Client: The target is MSMEG_4193 family putative phosphomutase, a bacterial protein.

Target sequence: MTHILLVRHAENEFVKTGKLAGWLPDVHLNDAGKAQAEALGKRLADTSIKHLYASPLERTMETAEAIRQHHPALEIRQNSAIGEVRYGDWEGQKIADLTRRKMWHVIQEYPSRASFPNGETMREAQMRIADEIERLALLHPRDLVVIVSHADLIKMVLAHYLGMHLDNFQRIVVSPASISSLMLGYGRPYVATMNDVAHIAQMEREHKKAEAAAQQTESTPTEPTPTNEAAR

Starting minibinder: SEDFEELFEFAKNFIKLHARPAPGESLEEFFERFMAQMRRMFRDDPAQSALLSGDSPESRELRRRLREAIRRRFG

Predicted starting complex, target first:
């Protein structure tokens, strides 16, 4: 049985721009995303990862590197079949402008009927990643395989293996640097976890603890030496 | 065997990533629940199913090793 971890890339720079990144080059992790990727890498450090695949985009490759650095014998294998939805002409446009288009409502409510001009359909995107996951499961029987991909692709994979209609895939939440898992063997597939962010929650608790300790240290008044400075 | 080593490695990763005792569950109760889940997941793999469900020396060793791994992690 192949043990597959579906990892969403960590937070990226395009959060501030409000633009649809798609396949645009030079979209990197932001500072929050780098911290998320580091926490993810630490969480997976004590696992027996045999294969590490990533979408070829910078944000997915940078997230995969945070995992790989704890597994020095692994190589990151780029794989375009697990890449972002090709949004075509919509790439680089402001989300606020896109939400006003009639096609936006079709994509939100009936994604199985949607296409992106000079891009792909959601049906094509779901099929290509599902087919690739099946291929990788056959290639790597009984191995732990990590796949670093994108939110909509991971949602569509989970919908596929749960028997959920594609039109409902947005009901699944997939957070930055989250882990979702599949078990694929001879028979029925299993979804073991969805949107696991325990490492992010732990990182945030540790950060709050460090802030409280630093604030307590800064808030402790240094008692002035009152007699030495009384001549002032 | 290779089947033993691969199944033990899978089970260890699964424990690390996906499994923990419920509040108030003893480690032996957790072990039995975990083994039941493993048997369900592997029911369609004859070699792995035989290791998980059988009473061979290898099957007994697998259970012994997995109990030890659970105690080490959660004990």

Consultant: All the structures and binding effects here are computed, not measured, and may be mistaken.

Client: The first candidate carries F10L, F14E and L17I in the binder's first helix. Phe10 packs against the target's Met1, His3 and Met183, Phe14 against Met183, and Leu17 against Leu5 and Thr47. Do these substitutions impair binding?

Consultant: Yes, predicted binding is severely impaired, with no reliable placement on the target. Putting a charge against a largely nonpolar surface while reshaping the neighbors is a plausible cause, though their effects can't be separated. The starting design remains the reference.

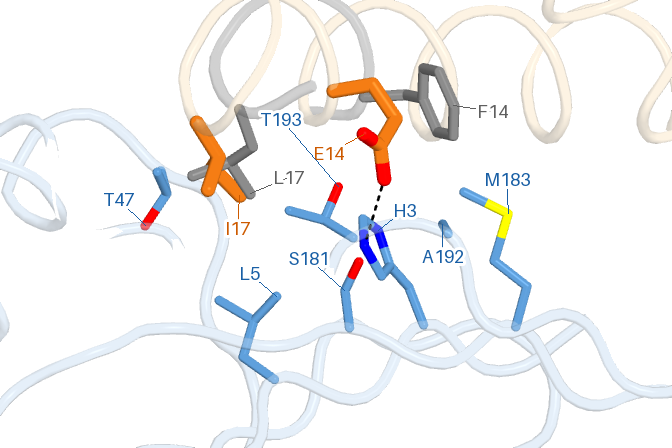
Binder substitutions L17I and F14E near target Leu5, Thr47 and Met183, with old side chains gray, new ones orange and target residues blue. The close-ups each come from a single predicted structure, whose polar contacts are dashed; the text counts only contacts that most of the models share.

Client: Next come F14M, K16F and R43Y. Binder Phe14 touches target Met183, Lys16 forms a salt bridge and a backbone hydrogen bond with target Asp46, and the binder's loop residue Arg43 sits near target Arg188. Do they strengthen or weaken the complex?

Consultant: They weaken the modelled complex greatly, leaving no trustworthy arrangement. Flexible methionine may replace a rigid ring poorly, and phenylalanine cannot pair with an acid, but no single substitution can be blamed.

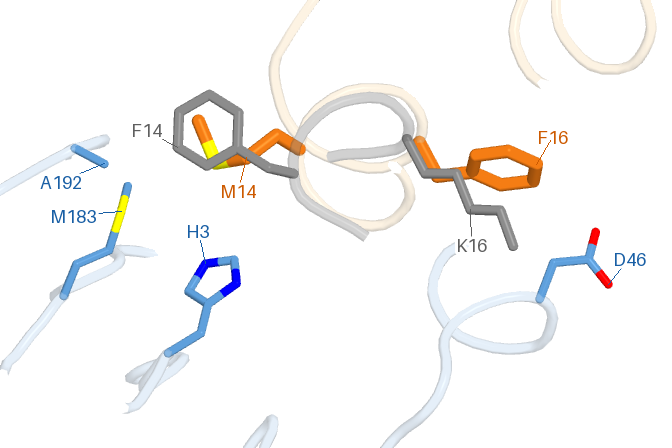
Binder substitutions K16F and F14M, with target His3, Asp46, Met183 and Ala192.

Client: Binder Asn13, in the first helix, hydrogen-bonds to the backbone of target Ser48 and touches Leu144. Classify the effect of N13L on binding as increased, decreased or unchanged.

Consultant: Sharply decreased in the prediction, and the binder finds no convincing position. Leucine is similar in size but lacks the amide, so it probably leaves a target backbone group covered without a hydrogen-bond partner. Asn13 stays.

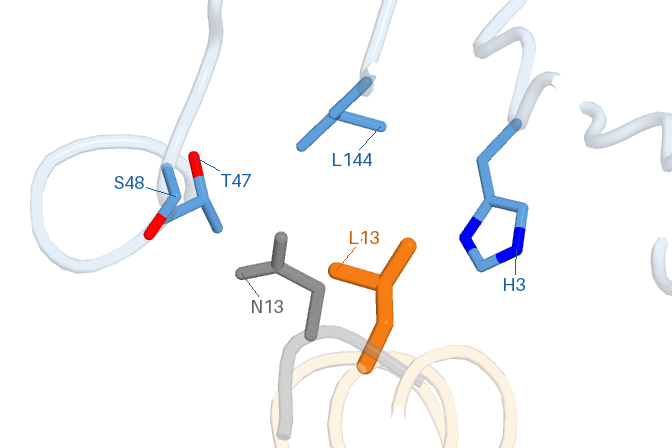
Binder substitution N13L, with target His3, Thr47, Ser48 and Leu144.

Client: Glu6, earlier in that helix, lies against target Arg142 and forms a salt bridge with it. Say whether E6S raises binding.

Consultant: It does, by the prediction, and this candidate becomes the reference. Ser6 still touches Arg142, and binder Glu2 gains a salt bridge to it while binder Asp45 loses one. With several acids around one arginine, Glu6 may be redundant, and a small neutral residue could ease the crowding of charge.

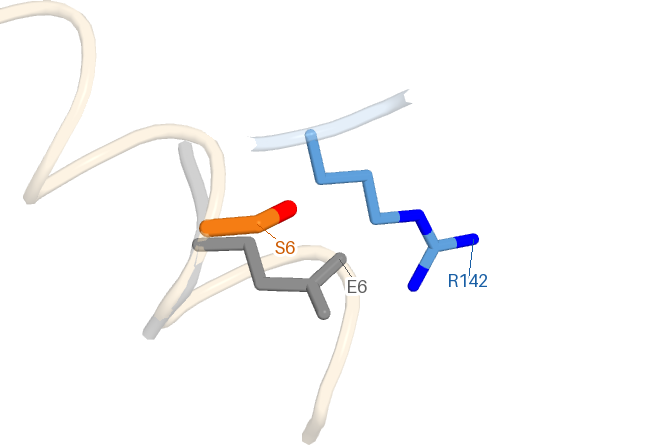
Binder substitution E6S beside target Arg142.

Client: Now add F14R, K16E and D44Q to that reference. Binder Phe14 contacts target Met183 and Ala192, Lys16 pairs with target Asp46, and Asp44, in a binder loop, rests on target Tyr186. Is binding impaired?

Consultant: Yes, heavily, according to the prediction, which yields no dependable complex. Arginine would bring charge to a nonpolar patch, and glutamate could repel Asp46. Either might contribute, and the share of D44Q is unknown.

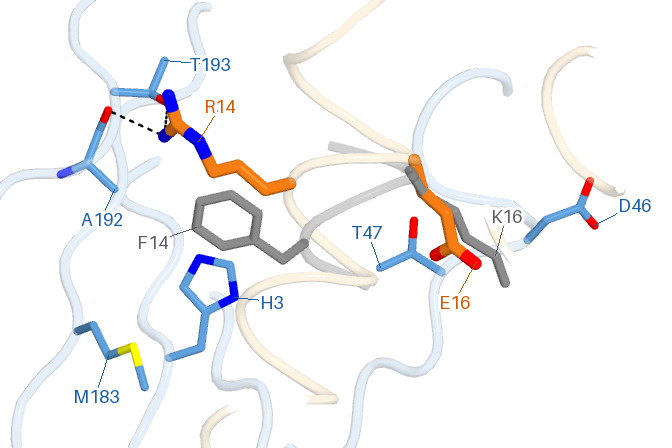
Binder substitutions F14R and K16E, with target Asp46, Met183 and Ala192.

Client: Take F10M, L17M and H18E. Binder Phe10 covers target Met1, His3 and Met183. Leu17 meets target Leu5 and Thr47, with a backbone hydrogen bond to the target's Arg43. His18 hydrogen-bonds to target His3 and touches Ala192 and Thr193. Is the complex stronger or weaker?

Consultant: Much weaker, as computed. Met10 keeps only Met183, and Met17 leaves Leu5 for the target's Leu44 and Ile179 while retaining Thr47. Glu18 hydrogen-bonds to His3, Ser181 and Thr193, but the binder's Glu2 loses Arg142. The new polar contacts may fail to repay the disturbed packing and the cost of stripping water from an acid.

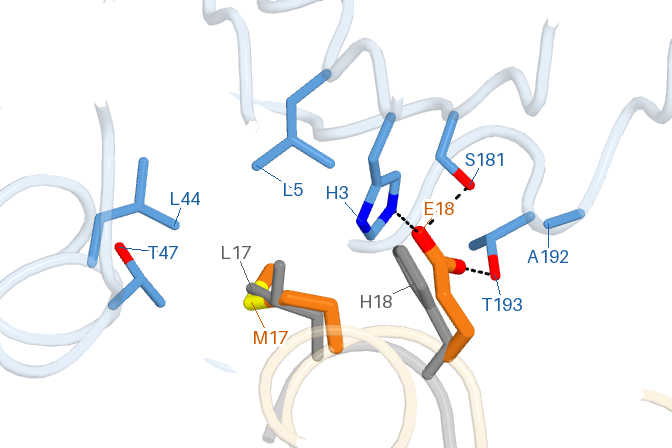
Binder substitutions L17M and H18E, with target His3, Leu5, Leu44, Thr47, Ser181 and Thr193.

Client: How would you classify F10Y alone, at the binder ring that sits on target Met1, His3 and Met183?

Consultant: Predicted binding is decreased. Tyr10 touches the same residues, while binder Glu2 loses its salt bridge to target Arg142. The added hydroxyl may be awkward to accommodate here, though the contacts don't settle the cause. The reference keeps phenylalanine.

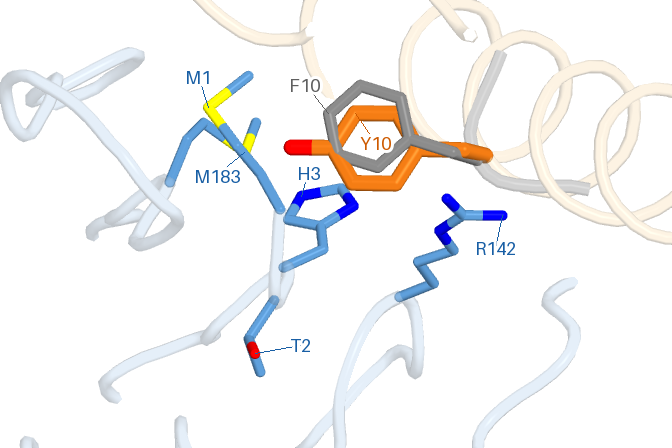
Binder substitution F10Y, with target Met1, Thr2, His3, Arg142 and Met183.

Client: Consider K16L, H18W and F42H. Binder Lys16 pairs with target Asp46, His18 meets target His3, Ala192 and Thr193, and Phe42, in the second helix, packs against target Met1. Say whether they raise binding.

Consultant: They don't; they lower it in the prediction. Trp18 keeps the His3 hydrogen bond and spreads onto the target's Leu5, Ile179, Ser181 and Asp196. Leu16 touches Asp46 and Thr47 without polar bonds, and His42 loses hold of Met1. Binder Phe14 also leaves target Ala192, so the bulky tryptophan may be displacing nearby packing.

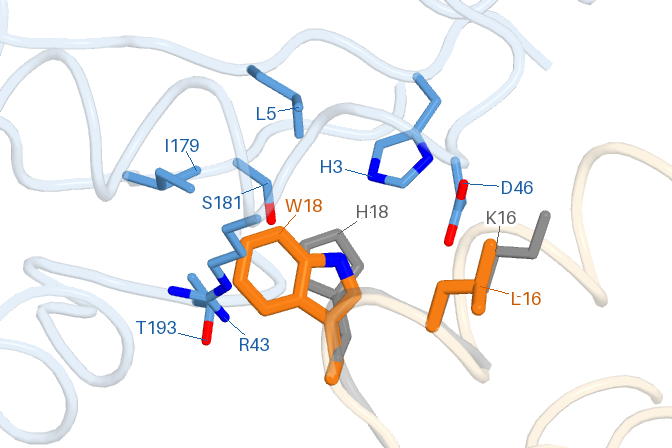
Binder substitutions H18W and K16L, with target His3, Leu5, Asp46, Ile179, Ser181 and Thr193.

Client: Do F14L, K16Q and H18Y impair binding? In the reference, binder Phe14 touches target Met183 and Ala192, Lys16 pairs with target Asp46, and His18 hydrogen-bonds to target His3.

Consultant: Yes, binding is expected to suffer. Leu14 keeps Met183 but misses Ala192, Gln16 only grazes Asp46 and Thr47, and Tyr18 hydrogen-bonds to His3 and Ser181. Binder Asn13 also loses target Leu144, and binder Arg40 loses its backbone bond to target Tyr190. A smaller residue next to a larger one may seat the helix less well.

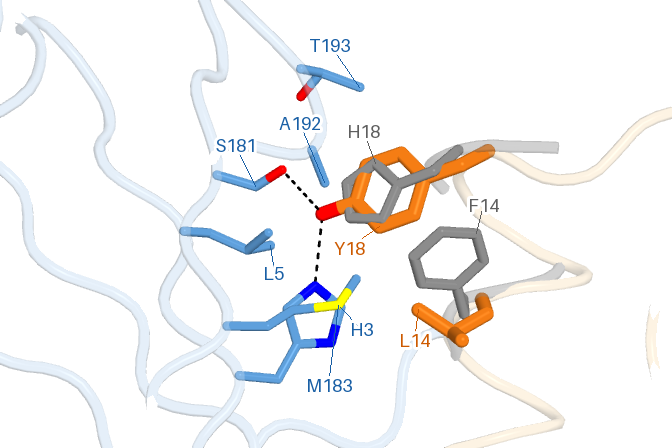
Binder substitutions H18Y and F14L, with target His3, Ser181, Met183, Ala192 and Thr193.

Client: Next are F30L and M41F in the binder's second helix and Q48A in its third. Met41 packs against target Tyr190, while Phe30 and Gln48 have no lasting target contact. Do they strengthen or weaken the complex?

Consultant: They strengthen the predicted complex, and all three join E6S in the new reference. Phe41 reaches the target's Met1 and Met183 as well as Tyr190, Ala48 just brushes target Arg142, and Leu30 stays clear. Binder Asp3 and Ser6 gain hydrogen bonds to Arg142 as Glu2 lets go, and binder Glu9 pairs with target Lys50. A ring filling out the nonpolar patch is an attractive explanation, but M41F is never tested alone.

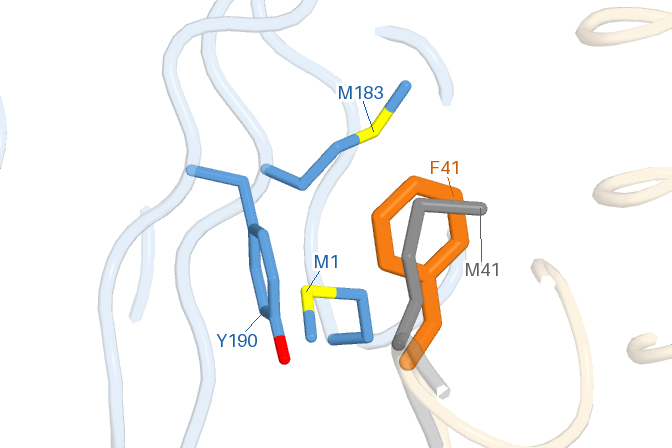
Binder substitution M41F, with target Met1, Met183 and Tyr190.

Client: Ala19, in the loop after the binder's first helix, has no regular contact with the target. Classify the effect of A19S.

Consultant: Predicted binding is essentially unchanged. Serine finds no target partner either, so its hydroxyl probably has little to offer. The reference keeps alanine.

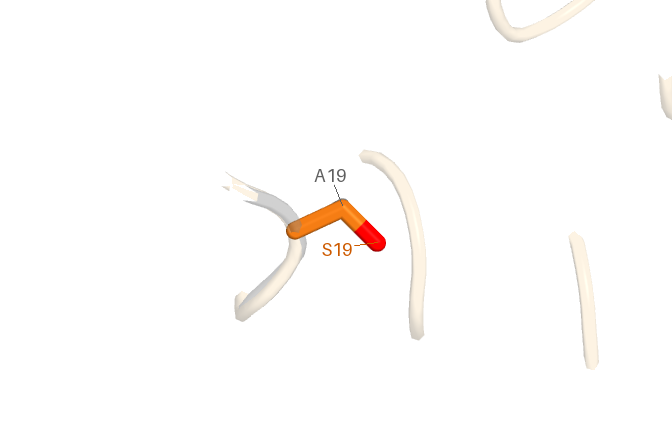
Binder substitution A19S, with no target residue close enough to draw.

Client: Arg40, in the binder's second helix, now only skims target Tyr190. Say whether R40M raises binding.

Consultant: It doesn't; computed binding is flat. Met40 does pack against Tyr190, but this may add little when binder Phe41 already covers that ring. The substitution isn't kept.

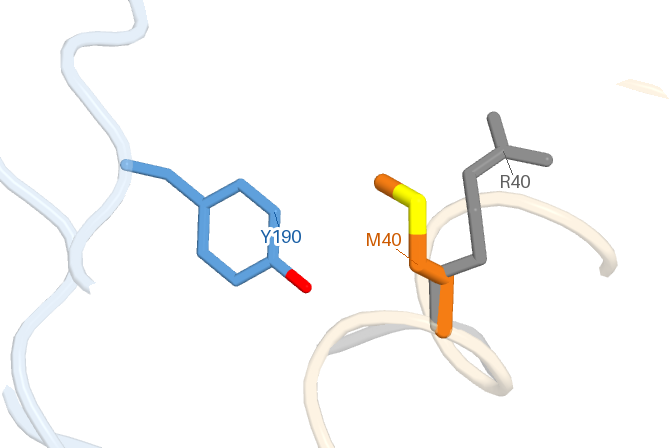
Binder substitution R40M beside target Tyr190.

Client: Does A22L impair binding? Ala22 is a binder loop residue that stays off the target.

Consultant: No, predicted binding is left intact. Leucine also makes no lasting contact, and extra nonpolar surface presumably needs something to pack against before it helps. The reference stands.

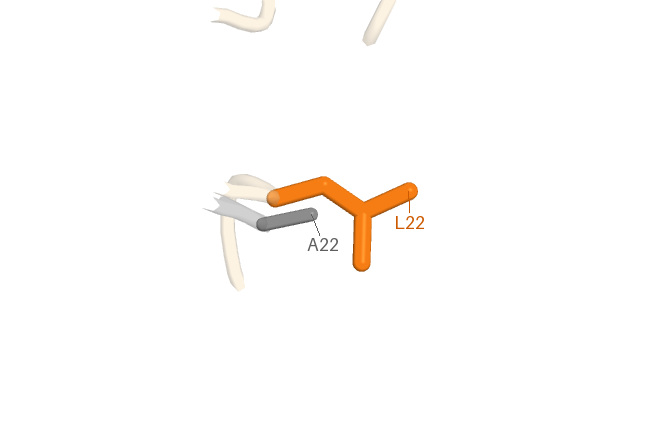
Binder substitution A22L, with no target residue near enough to show.

Client: The binder's Arg43 lies close to the target's Arg188, another positive charge. Does R43Q strengthen or weaken the complex?

Consultant: It does neither in the prediction. Gln43 removes the like-charge pairing and forms no stable contact. The repulsion is probably mild, perhaps screened by water, and arginine stays.

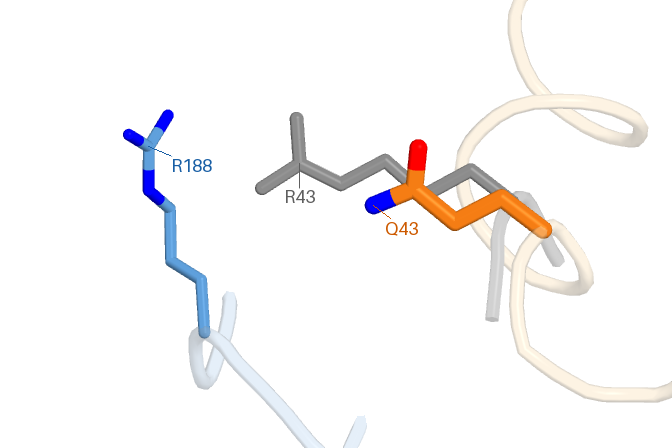
Binder substitution R43Q near target Arg188.

Client: Met35, in the binder's second helix, makes no persistent target contact. How do you classify M35L?

Consultant: Expected binding is about unchanged. Leu35 stays off the target too, and one helix-friendly nonpolar residue seems to serve as well as the other. The reference is retained.

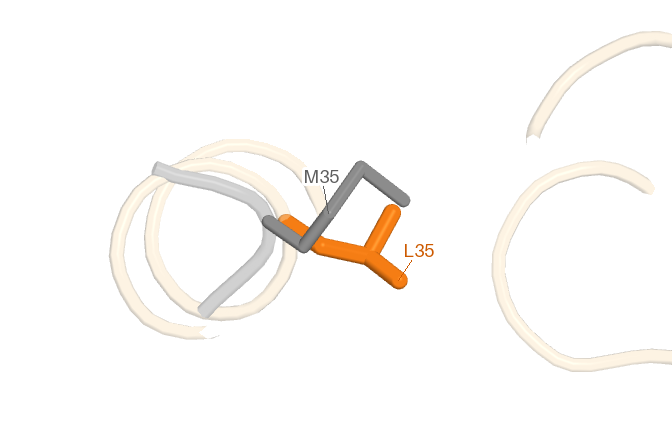
Binder substitution M35L, with no target residue within drawing range.

Client: Combine K16A, R40M and R43A. Binder Lys16 has its salt bridge and hydrogen bond to target Asp46, Arg40 grazes target Tyr190, and binder Arg43 is near target Arg188. Say whether this raises binding.

Consultant: It doesn't; predicted binding holds level, so the reference stays. Ala16 only brushes target Thr47, Met40 packs against Tyr190, and Ala43 has no steady partner. Since R40M and R43Q are each neutral alone, the Lys16 salt bridge looks dispensable here, although compensation is possible. That suggests losing it is not the main trouble in the earlier combinations.

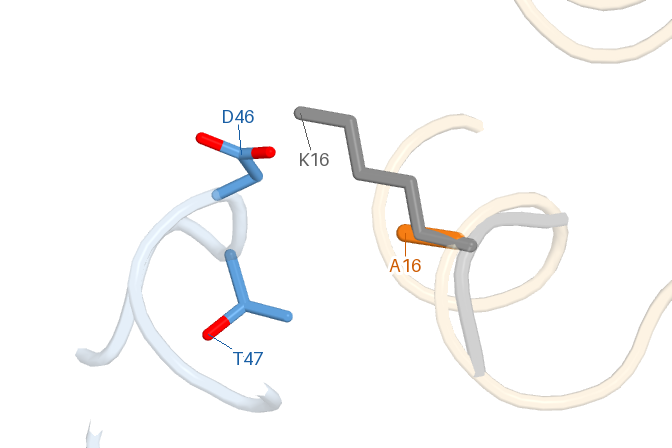
Binder substitution K16A, with target Asp46 and Thr47.

Client: Do K16R, L17I and A48L impair binding? Binder Lys16 pairs with target Asp46, Leu17 sits against target Leu5, Thr47 and Leu144, and Ala48 lightly touches target Arg142.

Consultant: Yes, modelled binding is impaired. Arg16 keeps the salt bridge but not the hydrogen bond. Ile17 keeps the same packing partners and adds a backbone bond to the target's Arg43. Leu48 packs against Arg142, while binder Asp3 loses its backbone bond to that residue and binder Phe10 loses touch with it. Crowding there, or isoleucine's poorer fit in a helix, could be responsible. None is kept.

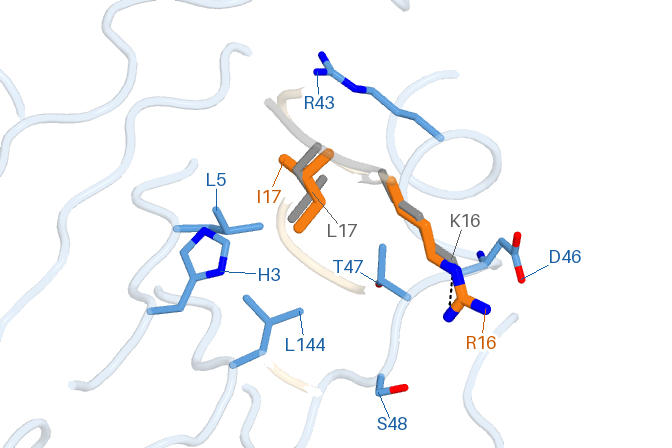
Binder substitutions L17I and K16R, with target Leu5, Arg43, Asp46, Thr47 and Leu144.

Client: Glu5, in the binder's first helix, has no consistent target partner. Does E5D strengthen or weaken the complex?

Consultant: Neither, as predicted. Asp5 preserves the charge and also stays off the target, so shortening the side chain probably matters little. Glutamate remains.

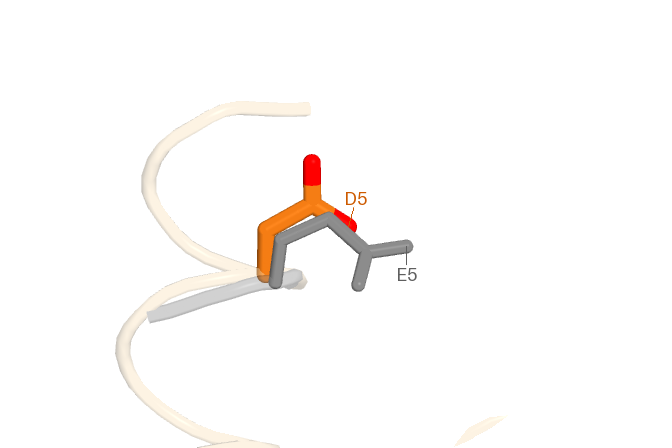
Binder substitution E5D, with no target residue close enough to appear.

Client: Which design comes out best overall?

Consultant: The one carrying E6S, F30L, M41F and Q48A. It is predicted to bind far better than the start, with a confidently modelled interface.

Final sequence: SEDFESLFEFAKNFIKLHARPAPGESLEELFERFMAQMRRFFRDDPAASALLSGDSPESRELRRRLREAIRRRFG

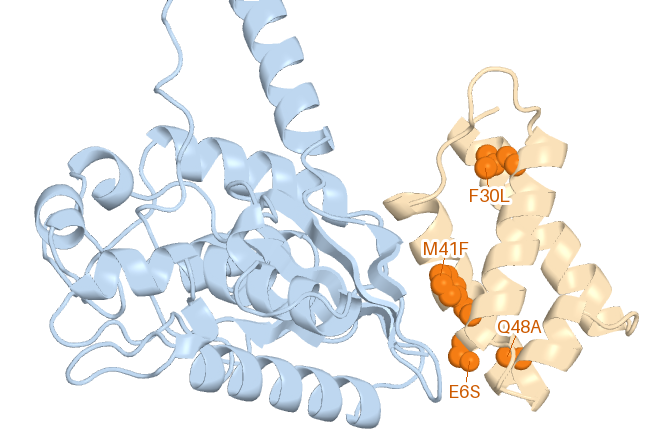
The whole final complex, with the target pale blue, the binder pale orange and side chains that differ from the start as orange spheres.

Client: What does this target want from a binder?

Consultant: The predictions favor a nonpolar core, with binder Phe10, Phe14, Phe41 and Phe42 covering the target's Met1, Met183 and Tyr190, and Leu17 against its Leu5, Thr47 and Leu144. Around that core they favor Asn13 bonding to the backbone of target Ser48, and His18 bonding to target His3. Near target Arg142 they favor a small serine at binder position 6, with Asp3 and Asp45 supplying negative charge, while binder Glu9 pairs with target Lys50.

Binder positions 5, 19, 22, 35, 40 and 43 tolerate the substitutions tried, as does alanine at 16, without predicted gain. The clearest things to avoid are leucine at 13 and tyrosine at 10. Every candidate replacing Phe14, Leu17 or His18 also fares worse, though always with other substitutions present, so the predictions more tentatively favor keeping charge out of the core and preserving the shapes of those side chains.